Engineer: The target is a DUF4505 domain-containing protein from Spirochaetia, possibly just one domain of it.

Target sequence: MPARKIERIYFYDIDGKGRLYHDGTLQDDIDFLDFFFERLKPNDTGMHDEYPYVSPCGREMNFVRSSGAPIVFRKMDERQNVLIFGGSLTFPWQPEKLVIGSDGQLYHPAPFLLGRISPELLLEWQKYLDFNDGWVLRPEGPFSSLNTARELAAMDLALDQNLTLPHSDEKATTRGAT

Starting minibinder: MIDPKSTNSNKYKLMREYDRQLKKEIKDDDLIEYVLAGIQEVAEEGILSIEVVLYDDGILEIYDEDGNKLEVEVN

In silico complex, binder last:
Amino acid sequence: MPARKIERIYFYDIDGKGRLYHDGTLQDDIDFLDFFFERLKPNDTGMHDEYPYVSPCGREMNFVRSSGAPIVFRKMDERQNVLIFGGSLTFPWQPEKLVIGSDGQLYHPAPFLLGRISPELLLEWQKYLDFNDGWVLRPEGPFSSLNTARELAAMDLALDQNLTLPHSDEKATTRGAT
Amino acid sequence: MIDPKSTNSNKYKLMREYDRQLKKEIKDDDLIEYVLAGIQEVAEEGILSIEVVLYDDGILEIYDEDGNKLEVEVN
């Protein structure tokens, strides 16, 4: 097997809304974004450790850093029961796995870490959310798959070390796995 | 990705489709990237109708729609 040869490197930034930038220029080609985000993973290269993520592209290596979570869910498709990120990428909607980070933001499983629910999507959900001593999801609308109202306790998320999913999937990887 | 504008969109569509197909058959991510690098070379030249053959010894061959073997430098 020939070893992979990296001939070019590029540096990208992801902003708080999940938008991808190269050298200050917004990347908005859907096909590029889907290729890029589908291949996004932790930086295991040993190089450029100020960029915690990479998105490999053949002989090119794209180093990626973000101001927050590198994956941000901006929309929901209720008919398909999915969240949307990247250009048009989807991830199965799992309201039972929502958590609140120490930053007060709402997080949901994503391909290799927790993704952040965008403020715009939270606004769309607001009539199904109650805020008392924490967050409560009413089992209506987007949360209708829940049996009962779900209280969310704040969790201490270290984005570097606590991005792993809650424990509920580990014994049922063939069930409930996304 | 120096110029990811819409004129390059078909390249990424092709590469993404092959990435999905390769992942069904191959678990070695480095091997997948090796094949994608070859596809990237021919797609950047505007050739999008291709057939890809990966041999057991790791040799990659790419053919156009007429059956002509395309030169790839990733080998």

Analyst: Every structure and outcome here is a computed prediction, not a measurement.

Engineer: The first variant has L31F and L36R, both in binder helix 2. L31 rests against target M1, while L36 grazes target F35 and R39. Does the pair compromise predicted binding?

Analyst: Yes, severely, and no reliable pose emerges. An arginine near target R39 could be repelled, but the bulkier F31 may also contribute.

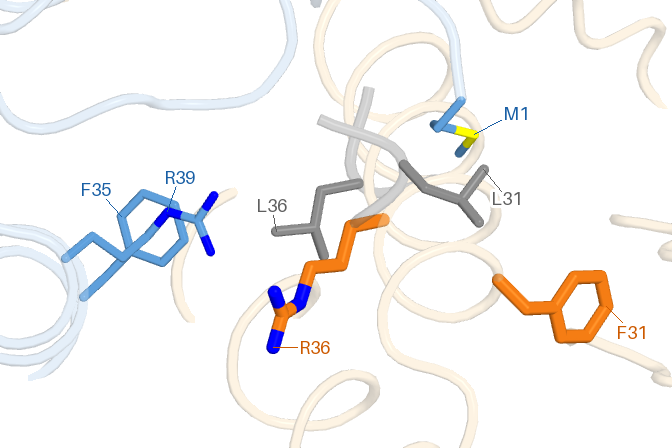
Binder L36R and L31F near target M1, F35 and R39, with old side chains gray, new ones orange and target residues blue. These views use one predicted model apiece and draw its polar contacts as dashes; some don't hold up in repeat predictions, and the text doesn't count them.

Engineer: Next are M1W in a binder loop and G58D in strand 2. The methionine has no stable contact, and the glycine brushes target M1 and P2. Is complex formation favoured or disfavoured?

Analyst: Disfavoured in the model. The tryptophan reaches target Y10, Y12, H22 and E60, while the aspartate holds no contact. The binder shifts, losing its K13 salt bridge to target D31, so the new contacts may come at the expense of existing ones.

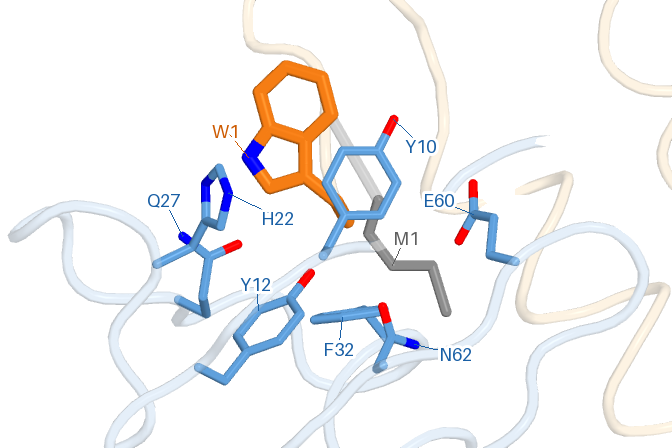
Binder M1W with target Y10, Y12, H22, Q27, F32, E60 and N62.

Engineer: Are P4E and L36K harmful or helpful? Binder P4 is in a loop with no lasting contact, and L36 skims target F35 and R39.

Analyst: Very harmful by prediction, leaving the pose uncertain. Both variants with a positive charge at 36 fare badly, which suggests a conflict with target R39, though neither isolates it.

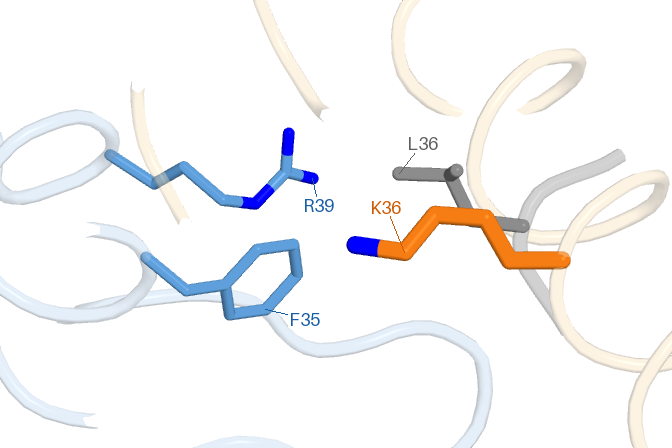
Binder L36K, overlaid on the earlier pose, with target F35 and R39.

Engineer: Binder S9, in helix 1, hydrogen-bonds to target D31, and Q40, in helix 2, lightly touches target C57 through E60. Claim: the S9N, Q40E variant binds better than the working design. Agree or disagree?

Analyst: Disagree; it is predicted to bind far worse. N9 loses the contact, and E40 puts a negative charge beside target E60. Either could be costly.

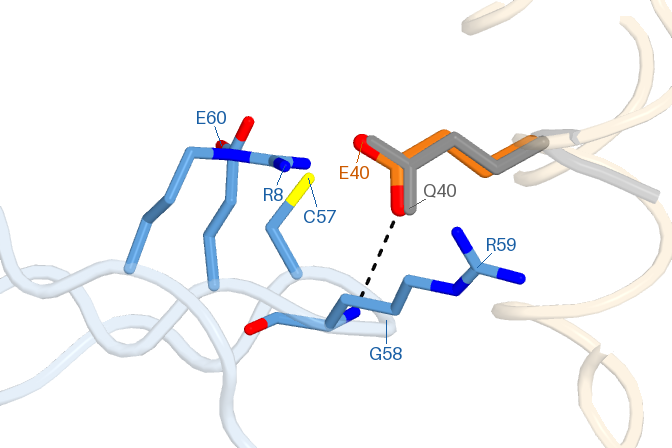
Binder Q40E with target R8, C57, G58, R59 and E60.

Engineer: Binder D19, in helix 1, forms a salt bridge with target R39, close to target E38. Binder E41, in helix 2, pairs with target R59. Do D19E and E41D compromise binding?

Analyst: Yes, the prediction is far worse, with no dependable pose. Both charges are preserved, so side-chain reach may matter at one or both sites.

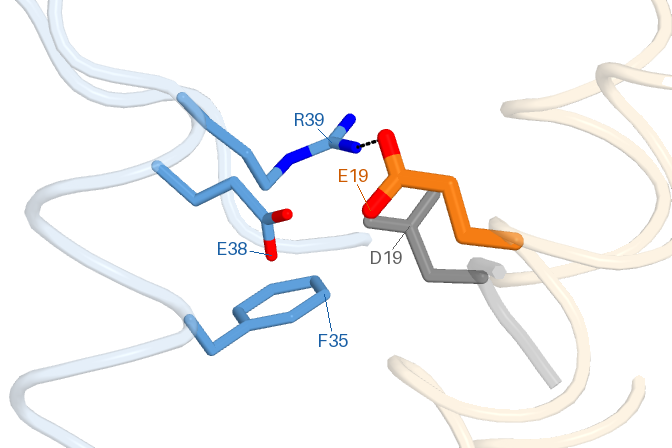
Binder D19E with target F35, E38 and R39.

Engineer: What about R20H in helix 1 and I39V in helix 2? Neither original residue holds a steady target contact. Is the complex favoured or disfavoured?

Analyst: Favoured in the prediction, and this becomes the working design. H20 packs against target E38 and hydrogen-bonds to it, while V39 stays out of contact. Binder R16 loses its salt bridge to target D34. The histidine's fit plausibly explains the gain, although the valine could help indirectly.

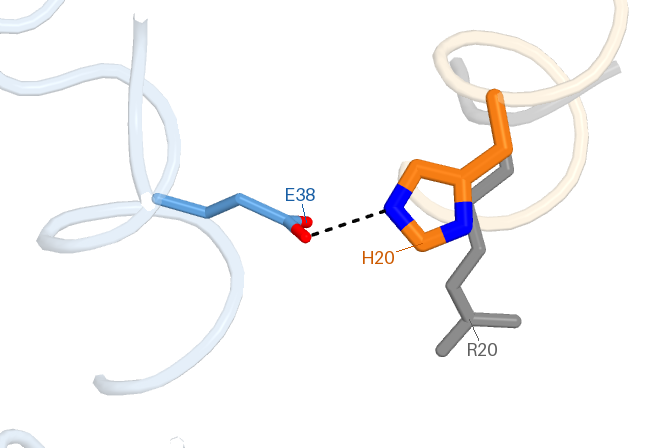
Binder R20H with target E38.

Engineer: From there, take M15W and D19A in helix 1. M15 lies against target F35, and D19 pairs with target R39. Harmful or helpful?

Analyst: Predicted to be very harmful, with no trustworthy pose. Alanine cannot form the salt bridge, and tryptophan may be too large beside target F35.

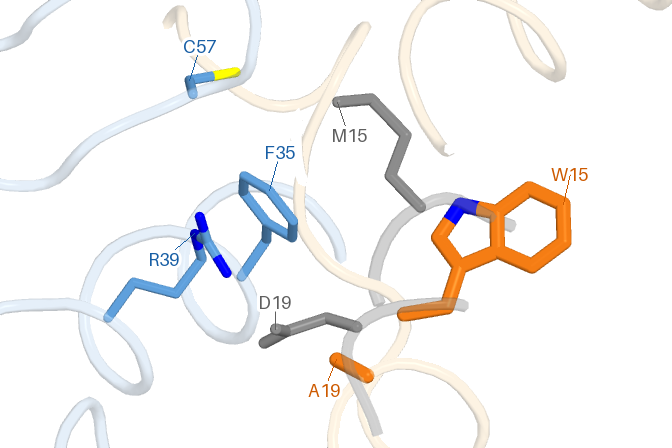
Binder M15W and D19A, overlaid on the earlier pose, with target F35, R39 and C57.

Engineer: Binder Y12, in helix 1, nestles against target D31, F32 and F35, while E41 now only grazes target R59. Claim: Y12M with E41W binds better. Agree?

Analyst: Disagree; modelled binding is worse. M12 touches the same three residues, W41 finds no stable partner, and the pose moves. A flat ring may suit the two phenylalanines better than a flexible chain, but W41 could share the blame.

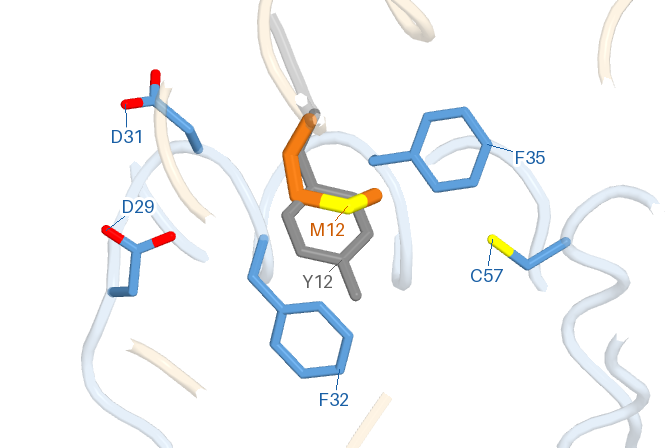
Binder Y12M with target D29, D31, F32, F35 and C57.

Engineer: Do H20A and A37Y compromise binding? Binder H20 bonds to target E38, and A37, in helix 2, sits against target G58 and R59.

Analyst: Yes, greatly, according to the model. A20 loses the contact. Y37 keeps alanine's partners and adds a hydrogen bond to target E7, and binder R16 regains target D34. Those gains apparently cannot offset losing the histidine, or the tyrosine is itself a poor fit.

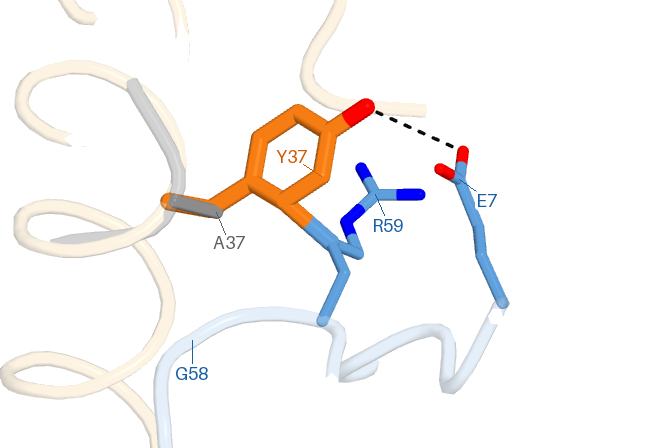
Binder A37Y with target E7, G58 and R59.

Engineer: Binder S9 hydrogen-bonds to target D31, and K13, a helical turn away, packs against the same residue. Do S9Y and K13R favour or disfavour the complex?

Analyst: They are predicted to disfavour it. R13 still touches target D31, but Y9 lies against target D29 instead. The missing serine hydrogen bond is a plausible cause.

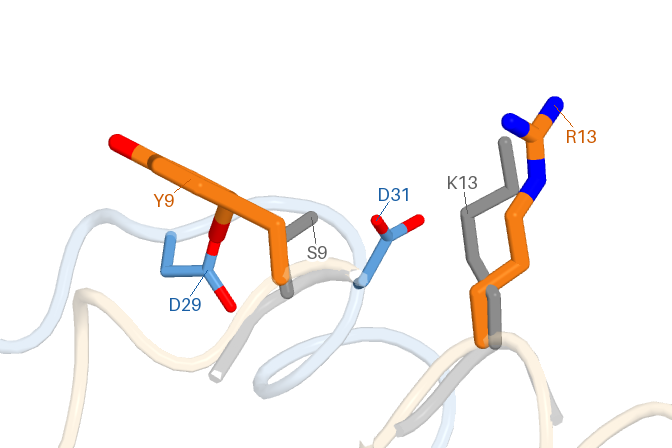
Binder S9Y and K13R with target D29 and D31.

Engineer: Are D19Y and H20R harmful or helpful? These binder neighbours currently engage target R39 and E38, respectively.

Analyst: Strongly harmful in the prediction. Y19 packs on target E38 and R39, and R20 forms a salt bridge with E38. That new pair may not replace the aspartate's bridge and the histidine's fit.

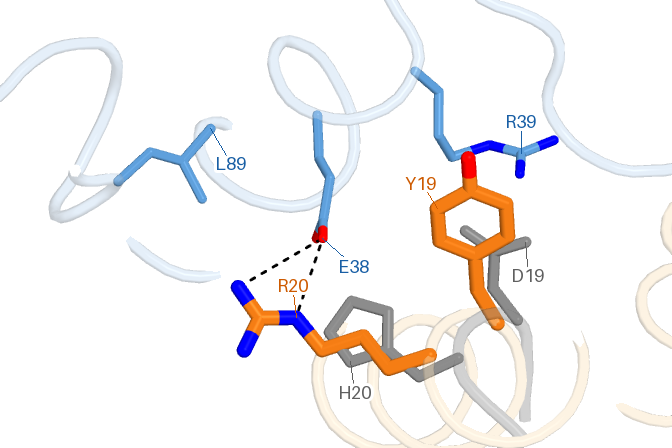
Binder H20R and D19Y with target E38, R39 and L89.

Engineer: Claim: S9A with D19M binds better, replacing the binder's hydrogen bond to target D31 and its D19 bridge to target R39. Agree or disagree?

Analyst: Disagree; expected binding is far worse, and the pose is unresolved. Neither new side chain can make those polar interactions. Every replacement at 9 or 19 has fared poorly, though always alongside another substitution.

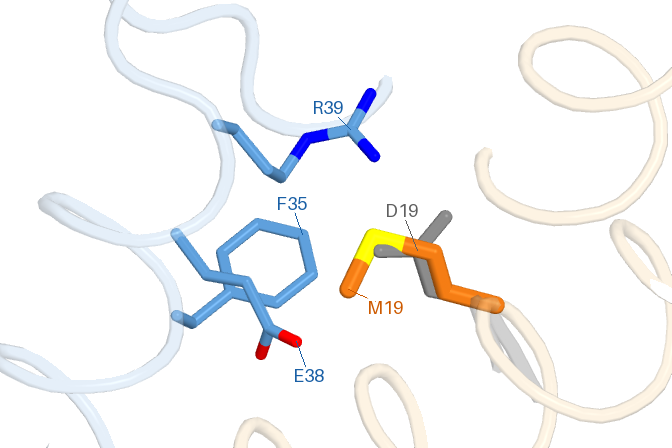
Binder D19M with target F35, E38 and R39.

Engineer: Binder Q40 now hydrogen-bonds to the backbone of target R59, and L48, in a loop, has no stable contact. Do Q40L and L48Y compromise binding?

Analyst: No, they are a predicted improvement, and both join the working design. L40 just brushes target C57 and E60, and Y48 has no lasting partner. Elsewhere, binder V74 gains a backbone hydrogen bond to target R59, and binder E33 packs on target G58 instead of P56. A subtle resettling may help, but the new side chains' own contacts don't explain the gain.

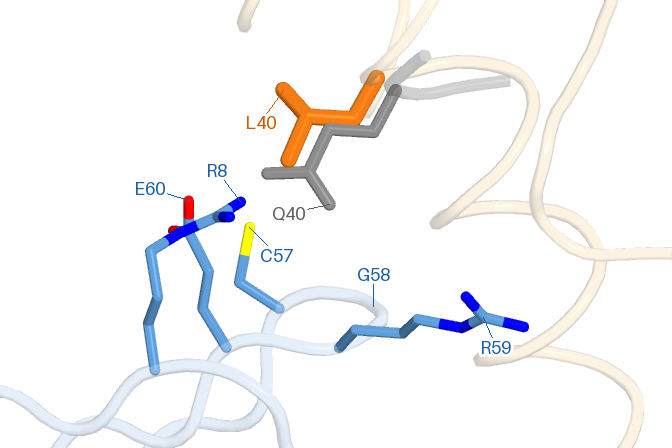
Binder Q40L with target R8, C57, G58, R59 and E60.

Engineer: Binder K13 packs on target D31, and D30, in helix 2, on target R4. Is complex formation favoured or disfavoured by K13F and D30L?

Analyst: Heavily disfavoured in the model, with no convincing pose. Both substitutions put a hydrophobic group where a charge complemented the target, which probably suits these polar sites poorly.

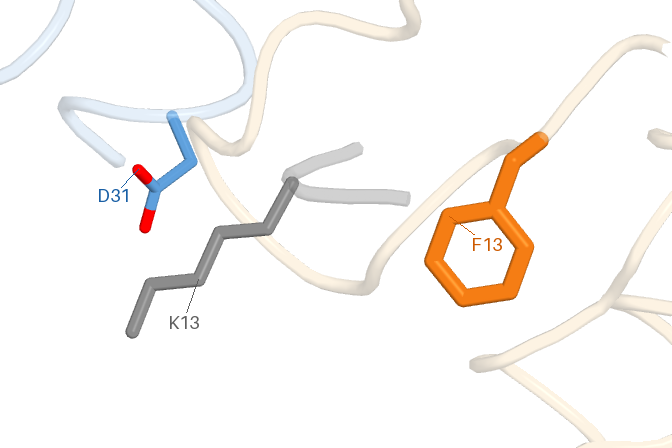
Binder K13F, overlaid on the earlier pose, with target D31.

Engineer: Binder K5, in helix 1, has no steady contact. E33, in helix 2, touches target R4, pairs with R39 and hydrogen-bonds to the G58 backbone. Are K5L and E33Q harmful or helpful?

Analyst: Neither; the prediction is roughly neutral, so the working design stays. L5 grazes target F32. Q33 keeps the backbone hydrogen bond but loses the salt bridge. Binder D29 and D30 form bridges to target R39 and R4, respectively, which may compensate.

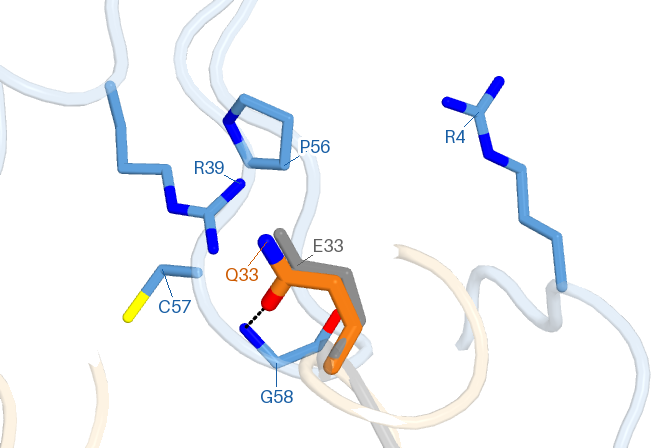
Binder E33Q with target R4, R39, P56, C57 and G58.

Engineer: Which design is best overall?

Analyst: The one carrying R20H, I39V, Q40L and L48Y. It is predicted to bind far better than the start, with a confidently modelled interface.

Final sequence: MIDPKSTNSNKYKLMREYDHQLKKEIKDDDLIEYVLAGVLEVAEEGIYSIEVVLYDDGILEIYDEDGNKLEVEVN

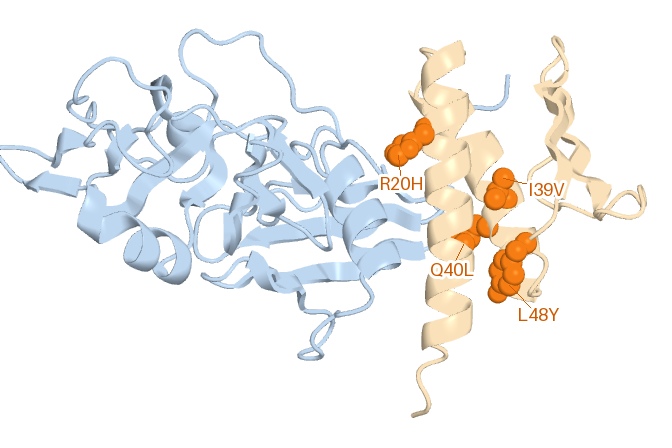
The final complex, with the target pale blue, the binder pale orange and side chains that differ from the start as orange spheres.

Engineer: What does this target want from a binder?

Analyst: The predictions favour two binder helices carrying the interface. In helix 1, aromatic Y12 and hydrophobic M15 cover target F35, with Y12 also reaching F32. Around them, polar side chains match the target's charges: small S9 and positive K13 at target D31, R16 at D34 and E38, short acidic D19 at R39, and H20 at E38.

In helix 2, binder D30, L31 and Y34 meet target R4, M1 and P2, respectively, and small A37 lies against G58 and R59. Position 33 hydrogen-bonds to the target G58 backbone as either glutamate or glutamine. The best design also has neutral leucine at 40 and loop residue V74 against target R59.

The predictions argue against positive charge at binder 36, negative charge at 40, replacing S9, D19 or H20, and hydrophobic groups at 13 and 30. Adding large aromatics for extra contact generally fares poorly too. Since substitutions always come in pairs, each single-position preference remains an inference.